A phenylalanine on a short helix marks the site where an antibody Fv meets its target, a CopC domain-containing protein from Burkholderiaceae. All structures and binding outcomes here are computed predictions, not measurements.

Target sequence: MSSPAKVRILFDGPLEPSFTTLTVTDASGKRVNVDKASVDPQQPAVVSVALPPLVAGHYTVHWAAVASDGHRTHGDYSFDVK

Starting design: VH: QVQLVQSGAEVKKPGASVKVSCKASGYTFTDYVMNWVRQAPGQGLEWMGWISPANGKTNYAQKVQGRVTMTADTSTSTAYMDLRSLRSDDTAVYYCARLFIAGYVWWFDVWGQGTTVTVSS VL: DIVMTQTPLSLSVTPGQPASISCKSSQSVEDDQGNSYLYWYLQKPGQPPQLLIYKASNRASGVPDRFSGSGSGTDFTLKISRVEAEDVGIYYCMQSFTLRFTFGQGTKVEIK

Predicted complex (target, then binder):
Amino acid sequence: MSSPAKVRILFDGPLEPSFTTLTVTDASGKRVNVDKASVDPQQPAVVSVALPPLVAGHYTVHWAAVASDGHRTHGDYSFDVK
Amino acid sequence: QVQLVQSGAEVKKPGASVKVSCKASGYTFTDYVMNWVRQAPGQGLEWMGWISPANGKTNYAQKVQGRVTMTADTSTSTAYMDLRSLRSDDTAVYYCARLFIAGYVWWFDVWGQGTTVTVSS
Amino acid sequence: DIVMTQTPLSLSVTPGQPASISCKSSQSVEDDQGNSYLYWYLQKPGQPPQLLIYKASNRASGVPDRFSGSGSGTDFTLKISRVEAEDVGIYYCMQSFTLRFTFGQGTKVEIK
């Protein structure tokens, strides 16, 4: 894919923004998202993080979500930039 | 270098209130949750609650619910803990502590120097 | 709130001997994926607490390998394989499984 401007994840319920995280790392493990991820109060089940223009390579998204009831989940997935 | 600097010692009578400040420096204040933990003389640590400076949201320990208010002033990067209706068993050292969030793992990585509050008649 | 219970509350150890501290939670602090949100801190005399162990068994940066954590669910143990003079202080377990964190009562470790 081309360099995405952001990563956005939709969850099945509202999130606790202060404890929900979303980061992106390159193949060497260096974090590439400049600012902290955010949860829009108008879309409380969505977390997103802005990305700068990315060079071609392999990237890993690291997410940890905390639901408003305190339930915690986490995972990883990856994407490639051409 | 991340630093938390707290206000000075307080001596109060029962029934009074105390407001302890915690000034943060060396990091983005709104990126981290601030916690308050107290320690009575010769006793263990007691978590009191947290505040998120980003949105003002708080969560308080059951034992102090109704007597505590935590606030944050983002313009001065300062967190406050206001404890009301003081009793002698509120005598303690009060710490602010930054919650470090490493994905789904959380711990207190930076602590203030502590503020001694003495409640005596 | 989750109650954290430490035993013993006080421990007197000959230098170079092992020490073991138990922490039990009133309910599980383990998620569906097997992660235990259990932490150990050391508070040295006159200092704020410092992190030793996170996620029950992982040493924090700079912590000597004589410290080890184990356990899962509700039962956790901190071991010091050889107690040194610098290890004196009060050890606390803490849970962050809920958004209302709680500490154990503390275990005071002294050299005899």
């Amino acid at each position: 894919m081309s360099s995405p401007a952001k990563v956005r994840i939709l969850f099945d319920g509202p999130l606790e923004p202060s404890f929900t995280t979303l980061t992106v790392t390159d193949a060497s493990g260096k974090r590439v998202n400049v600012d902290k991820a955010s949860v829009d109060p108008q879309q409380p089940a969505v977390v997103s993080v802005a990305l700068p223009p990315l060079v071609a390579g392999h990237y890993t998204v690291h997410w940890a979500a905390v639901a408003s009831d305190g339930h915690r989940t986490h995972g990883d997935y990856s994407f490639d930039v051409k | 270098q991340v630093q938390l600097v707290q206000s000075g010692a307080e001596v109060k009578k029962p029934g009074a209130s105390v407001k302890v400040s915690c000034k943060a420096s060396g990091y983005t204040f709104t990126d981290y949750v601030m916690n308050w933990v107290r320690q009575a003389p010769g006793q263990g640590l007691e978590w009191m609650g947290w505040i998120s400076p980003a949105n003002g949201k708080t969560n308080y320990a059951q034992k102090v619910q109704g007597r505590v208010t935590m606030t944050a002033d983002t313009s001065t990067s300062t967190a406050y803990m206001d404890l009301r209706s003081l009793r002698s068993d509120d005598t303690a050292v009060y710490y602010c502590a930054r919650l470090f969030i490493a994905g789904y793992v959380w711990w207190f990585d930076v602590w203030g120097q502590g503020t001694t509050v003495t409640v005596s008649s | 709130d989750i109650v954290m219970t430490q035993t013993p509350l006080s421990l007197s150890v000959t230098p170079g001997q092992p020490a073991s501290i138990s922490c039990k939670s009133s309910q599980s602090v383990e998620d569906d994926q097997g992660n235990s949100y259990l932490y150990w801190y050391l508070q040295k005399p006159g200092q704020p607490p410092q992190l030793l162990i996170y996620k029950a068994s992982n040493r924090a940066s700079g912590v000597p390998d004589r410290f080890s954590g184990s356990g899962s669910g509700t039962d956790f143990t901190l071991k010091i394989s050889r107690v040194e003079a610098e290890d004196v202080g009060i050890y606390y377990c803490m849970q962050s499984f809920t958004l209302r964190f709680t500490f154990g009562q503390g275990t005071k470790v002294e050299i005899k």

Numbering is sequential along each chain, and residues without a heavy-chain or light-chain label belong to the target. The phenylalanine, Phe19, initially lies among heavy-chain Val33, Trp50, Leu99, Ile101 and Trp106 and light-chain Leu99. On the target's strands, Arg72 and His74 meet both antibody chains. In its loops, Glu16 forms a salt bridge with heavy-chain Lys57, and Lys36 meets heavy-chain Asp31.

## Light-chain position 96

Variant light-chain Ser96Val has a predicted affinity similar to that of the starting design, which is retained. This CDR-L3 residue hydrogen-bonds to Arg72 through its backbone, so valine can do without the serine hydroxyl. Light-chain Leu99 loses its contact with Gly70 at no apparent cost.

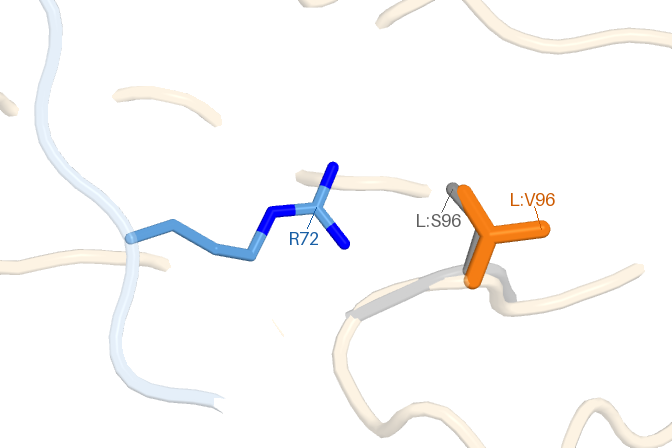
Light-chain Ser96Val beside Arg72, with the old side chain gray, the new one orange and the target blue. Here and below, any dashes link polar atoms that lie close in one sampled model; the text goes by what most predictions agree on, which may be fewer bonds.

## Heavy-chain positions 52 and 104

For heavy-chain Ser52Ala/Tyr104Asp, predicted binding is higher, and both substitutions are carried forward. The alanine in CDR-H2 gives up a hydrogen bond to Ser18. The aspartate in CDR-H3 keeps the tyrosine's backbone hydrogen bond to Arg72 and its packing against His74. A negative charge may suit that basic neighbourhood, although neither substitution is tested alone.

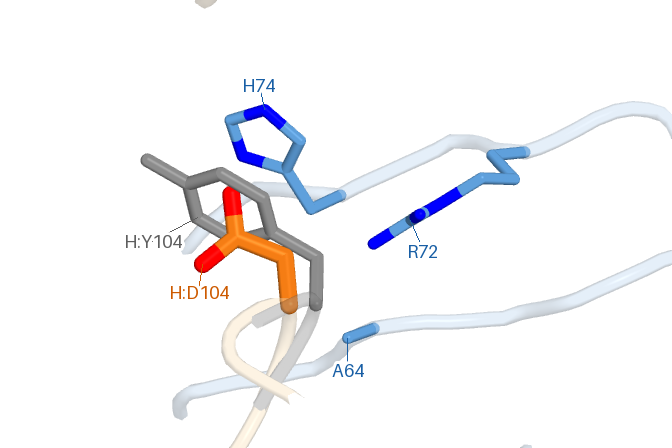
Heavy-chain Tyr104Asp with target Ala64, Arg72 and His74.

## Heavy-chain 50 and 103, light-chain 97

Heavy-chain Trp50Tyr/Gly103Asp with light-chain Phe97Leu makes modelled binding essentially no different from that of the best design so far, and is not kept. Tyrosine takes over the aromatic contact with Phe19, while leucine only grazes Arg72, as phenylalanine does. Where glycine lightly touches Thr21 and Ala64, aspartate makes a backbone hydrogen bond to Thr21.

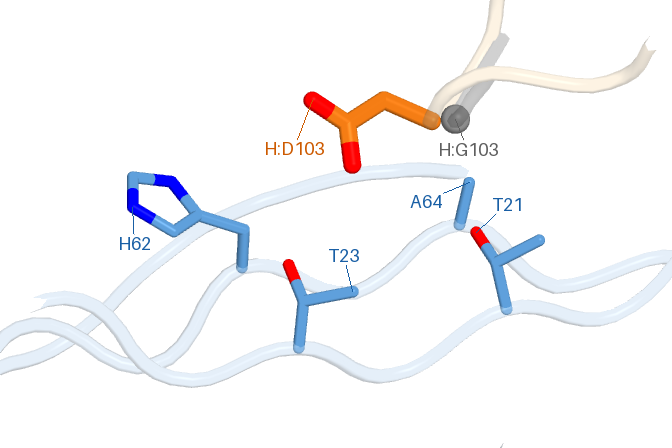
Heavy-chain Gly103Asp with target Thr21, Thr23, His62 and Ala64.

## Heavy-chain positions 31 and 50

Heavy-chain Asp31Leu/Trp50Met is expected to weaken the complex greatly and is dropped. The antibody cannot be placed reliably, so there are no new contacts to interpret. Removing an acid beside Lys36 or an aromatic ring against Phe19 could each contribute.

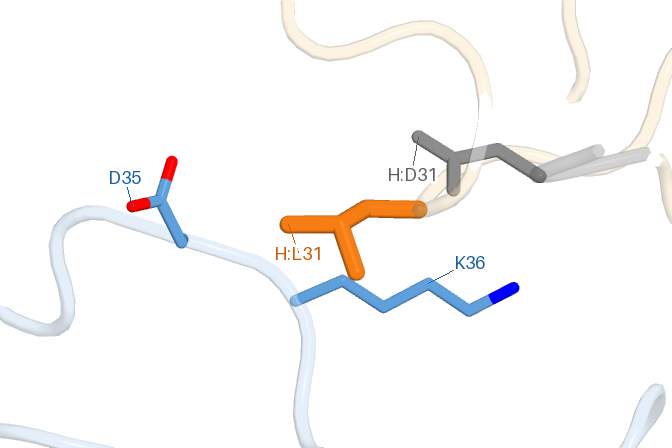
Heavy-chain Asp31Leu with target Asp35 and Lys36.

## Heavy-chain 99, light-chain 101

The variant combining heavy-chain Leu99Val and light-chain Phe101Leu has far lower predicted affinity and is discarded. Its bound arrangement is also uncertain. The original leucine rests against Phe19 and the original phenylalanine just reaches it, so shrinking both may loosen the pocket around the target's ring.

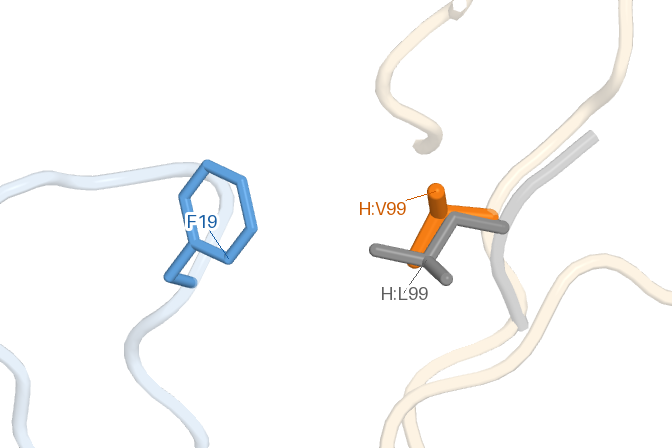
Heavy-chain Leu99Val with target Phe19.

## Light-chain position 35

For light-chain Asn35Asp, computed binding is higher, and the substitution is kept. Both residues hydrogen-bond to His74 from CDR-L1. Around them, heavy-chain Asp104 gains a hydrogen bond to that histidine and light-chain Gln33 loses one. Since amide and acid are almost the same size, the benefit probably comes from charge or the rearranged bonding.

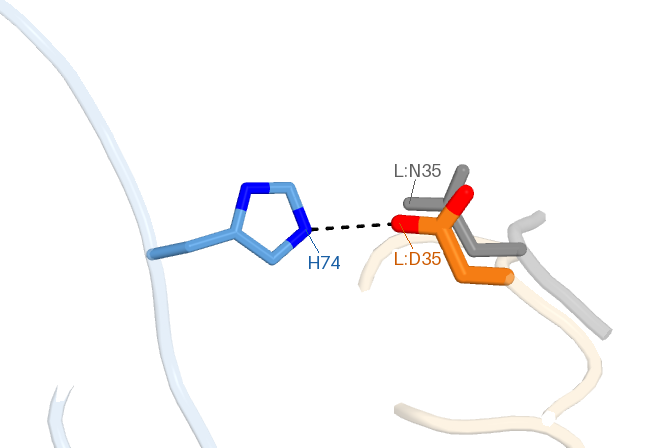
Light-chain Asn35Asp with target His74.

## Heavy-chain positions 55 and 106

Heavy-chain Asn55Asp/Trp106Leu makes predicted binding weaker and is set aside. The first substitution removes only a glancing contact with Pro17. The CDR-H3 tryptophan, however, spans Phe19, Val66 and Arg72, whereas leucine reaches only Phe19. Heavy-chain Asp104 also loses its backbone bond to Arg72, and light-chain Leu99 leaves Gly70. Loss of the broad ring is the likelier cause.

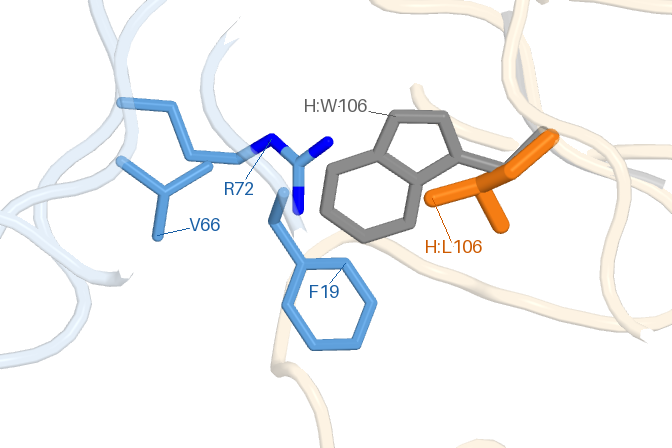
Heavy-chain Trp106Leu with target Phe19, Val66 and Arg72.

## Heavy-chain 31 and 106, light-chain 33

Heavy-chain Asp31Glu/Trp106Gln with light-chain Gln33His is expected to weaken the complex severely and is not adopted. Glutamate keeps the backbone bond to Lys36 but loses the packing, and histidine preserves the contacts with His74. The new glutamine trades all the tryptophan's packing for a hydrogen bond to Arg72, plausibly the main cost. Arg72 gains a bond from the backbone of light-chain Phe97 but loses that from heavy-chain Asp104, and light-chain Leu99 again leaves Gly70.

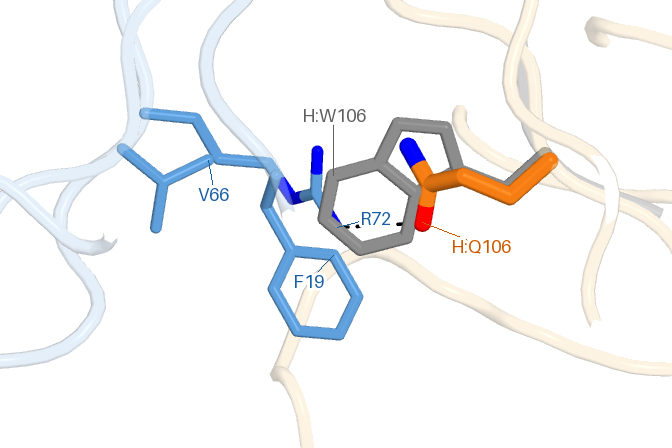
Heavy-chain Trp106Gln with target Phe19, Val66 and Arg72.

## Heavy-chain position 105

Variant heavy-chain Val105Ile is similar in predicted affinity to the best design so far, and valine stays. Although its CDR-H3 neighbours engage the target, neither side chain makes a lasting contact, which may be why the extra carbon matters little.

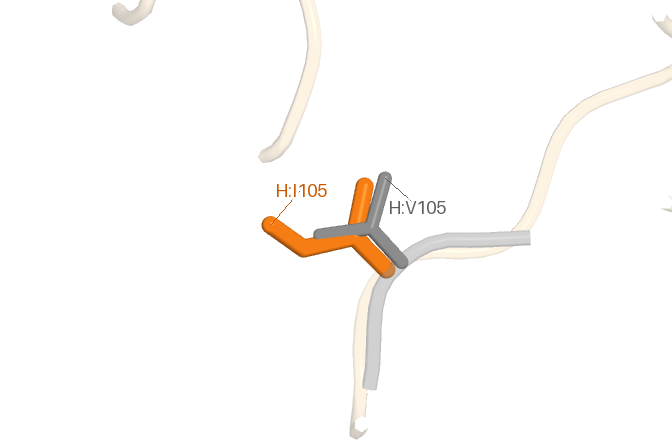
Heavy-chain Val105Ile, with no target residue near enough to be drawn.

## Heavy-chain 103, light-chain 33

For heavy-chain Gly103Ile with light-chain Gln33Met, modelled binding is far lower, and neither is kept. Isoleucine lies against Thr21, His62, Trp63, Ala64 and His74, while methionine touches His74 without glutamine's hydrogen bond to its backbone. Light-chain Asp31 gains a bond to His74, and light-chain Phe97 engages His71 and Arg72. However, heavy-chain Asp104 loses its hydrogen bonds to Arg72 and His74, and heavy-chain Lys57 its packing against Glu16. The added contacts apparently fail to repay those disrupted.

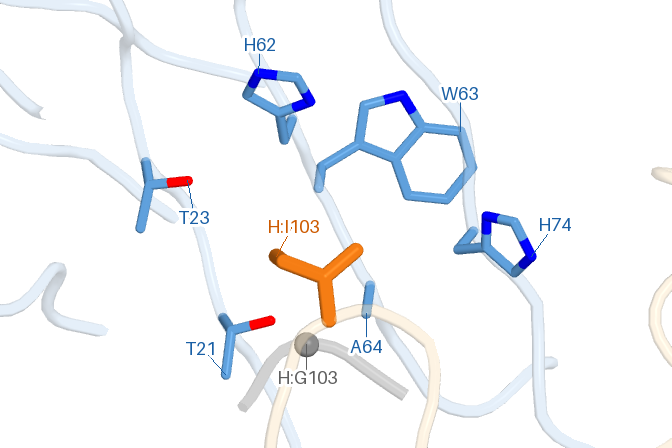
Heavy-chain Gly103Ile with target Thr21, Thr23, His62, Trp63, Ala64 and His74.

## Heavy-chain positions 31, 103 and 104

Heavy-chain Asp31Asn/Gly103Asp/Asp104Tyr makes computed binding weaker and is dropped. Asparagine only brushes Lys36, losing the backbone bond, while the new aspartate again bonds to Thr21 through its backbone. The restored tyrosine keeps the backbone bond to Arg72 and the packing against His74, but lacks the hydrogen bond to that histidine. This fits a preference for acid at heavy-chain 104, though the loss at Lys36 may also count.

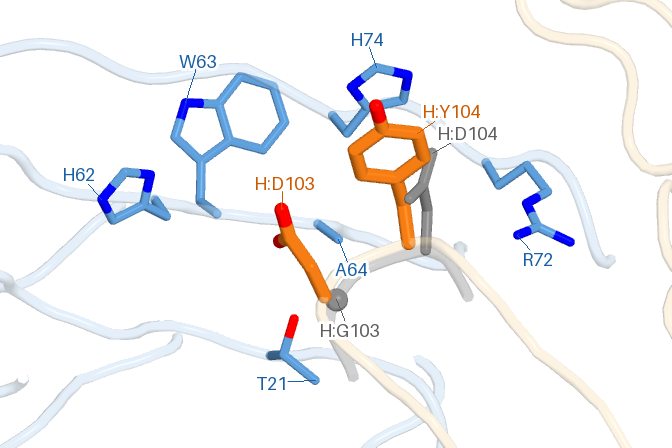
Heavy-chain Gly103Asp/Asp104Tyr with target Thr21, His62, Trp63, Ala64, Arg72 and His74.

## Heavy-chain position 106

Heavy-chain Trp106Asp is expected to weaken the complex greatly, so tryptophan stays. A salt bridge to Arg72 replaces the packing across Phe19, Val66 and Arg72, and heavy-chain Asp104 loses its backbone bond to the arginine. New contacts elsewhere, with Glu16, Phe19 and Thr21, do not compensate. That backbone bond also disappears in the leucine and glutamine variants, suggesting that the tryptophan both covers the target and steadies its own loop.

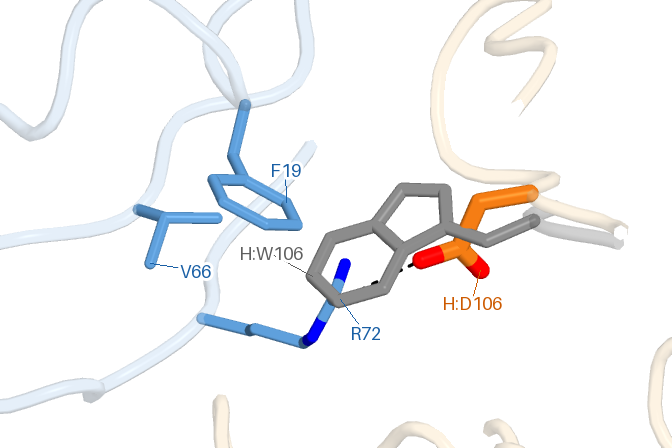
Heavy-chain Trp106Asp with target Phe19, Val66 and Arg72.

## Light-chain positions 32, 33 and 101

Variant light-chain Asp32Gly/Gln33His/Phe101Ile has lower predicted affinity and is set aside. Glycine and isoleucine lose faint contacts with His71 and Phe19, respectively. Histidine retains glutamine's contacts with His74, and light-chain Asp31 adds a hydrogen bond there. These small changes do not clearly explain the decline.

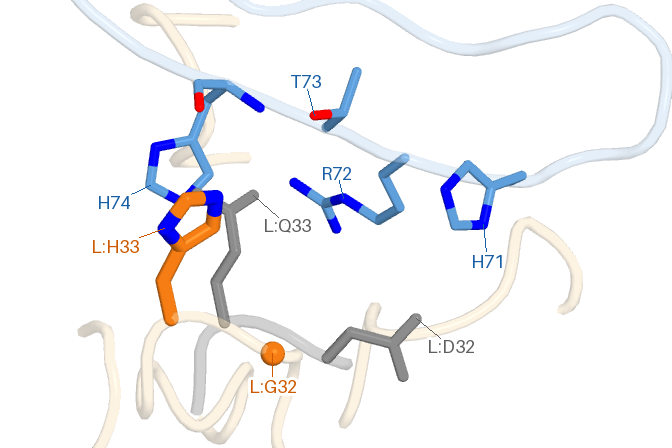
Light-chain Asp32Gly/Gln33His with target His71, Arg72, Thr73 and His74.

## Light-chain position 37

For light-chain Tyr37Leu, predicted binding is about steady, and the best design so far stands. Leucine rests against Arg72 as tyrosine does, so this contact seems not to require a ring. New hydrogen bonds from light-chain Gln33 to His74 and light-chain Ser96 to Arg72 bring no clear net gain.

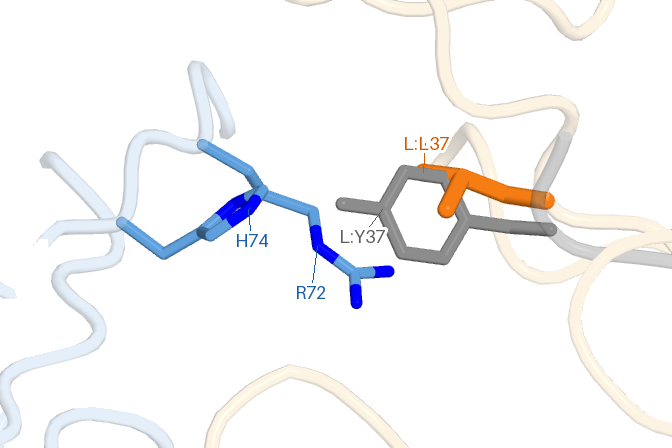
Light-chain Tyr37Leu with target Arg72 and His74.

## Heavy-chain 102 and 103, light-chain 96

Heavy-chain Ala102Leu/Gly103Lys with light-chain Ser96Val makes predicted binding stronger, and all are kept. In place of glycine's faint contacts, lysine bonds to Thr21 through its backbone, lies against Trp63 and forms a salt bridge with Asp76. Leucine, like alanine, has no stable target contact, and valine, neutral when tried alone, keeps the backbone bond to Arg72. Lysine is the likeliest contributor, since neither aspartate nor isoleucine there engages Asp76, but an effect of leucine on loop shape cannot be excluded.

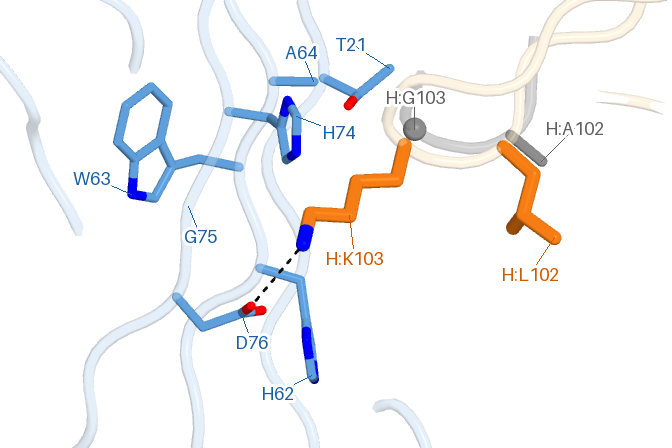
Heavy-chain Ala102Leu/Gly103Lys with target Thr21, His62, Trp63, Ala64, His74, Gly75 and Asp76.

## What the target asks of a binder

The best design overall carries heavy-chain Ser52Ala/Ala102Leu/Gly103Lys/Tyr104Asp and light-chain Asn35Asp/Ser96Val. Its predicted binding is far stronger than that of the starting design, and its interface is modelled with moderate confidence.

Final design: VH: QVQLVQSGAEVKKPGASVKVSCKASGYTFTDYVMNWVRQAPGQGLEWMGWIAPANGKTNYAQKVQGRVTMTADTSTSTAYMDLRSLRSDDTAVYYCARLFILKDVWWFDVWGQGTTVTVSS VL: DIVMTQTPLSLSVTPGQPASISCKSSQSVEDDQGDSYLYWYLQKPGQPPQLLIYKASNRASGVPDRFSGSGSGTDFTLKISRVEAEDVGIYYCMQVFTLRFTFGQGTKVEIK

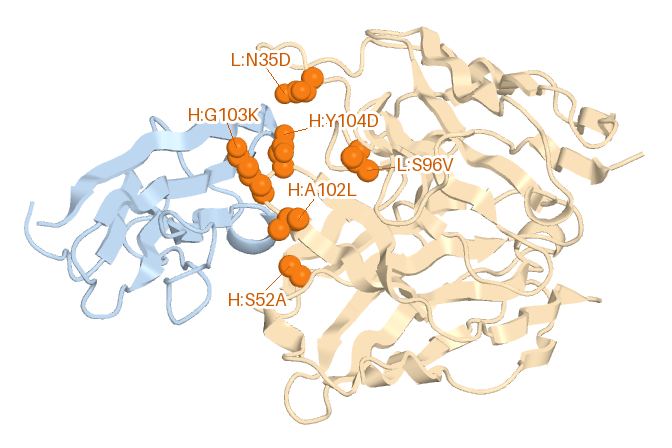
The whole final complex, with the target pale blue, the binder pale orange and the side chains that differ from the start as orange spheres.

The predictions favor a hydrophobic enclosure for Phe19, built from heavy-chain Val33, Leu99 and Ile101, an aromatic residue at heavy-chain 50, and light-chain Leu99. Their clearest preference is for heavy-chain Trp106, which extends that cover to Val66 and Arg72.

Around Arg72 and His74, they favor aspartate at light-chain 35 and probably heavy-chain 104, with the backbone bonds to Arg72 intact. Complementary charges appear to suit the remaining contacts: heavy-chain Lys103 for Asp76, heavy-chain Lys57 for Glu16 and heavy-chain Asp31 for Lys36, although none is tested alone. Heavy-chain 105 and light-chain 37 and 96 tolerate the aliphatic replacements tried.

The predictions argue against shrinking the side chains around Phe19, trading the broad tryptophan surface for a polar contact, and adding hydrophobic bulk at the expense of hydrogen bonds to Arg72 and His74.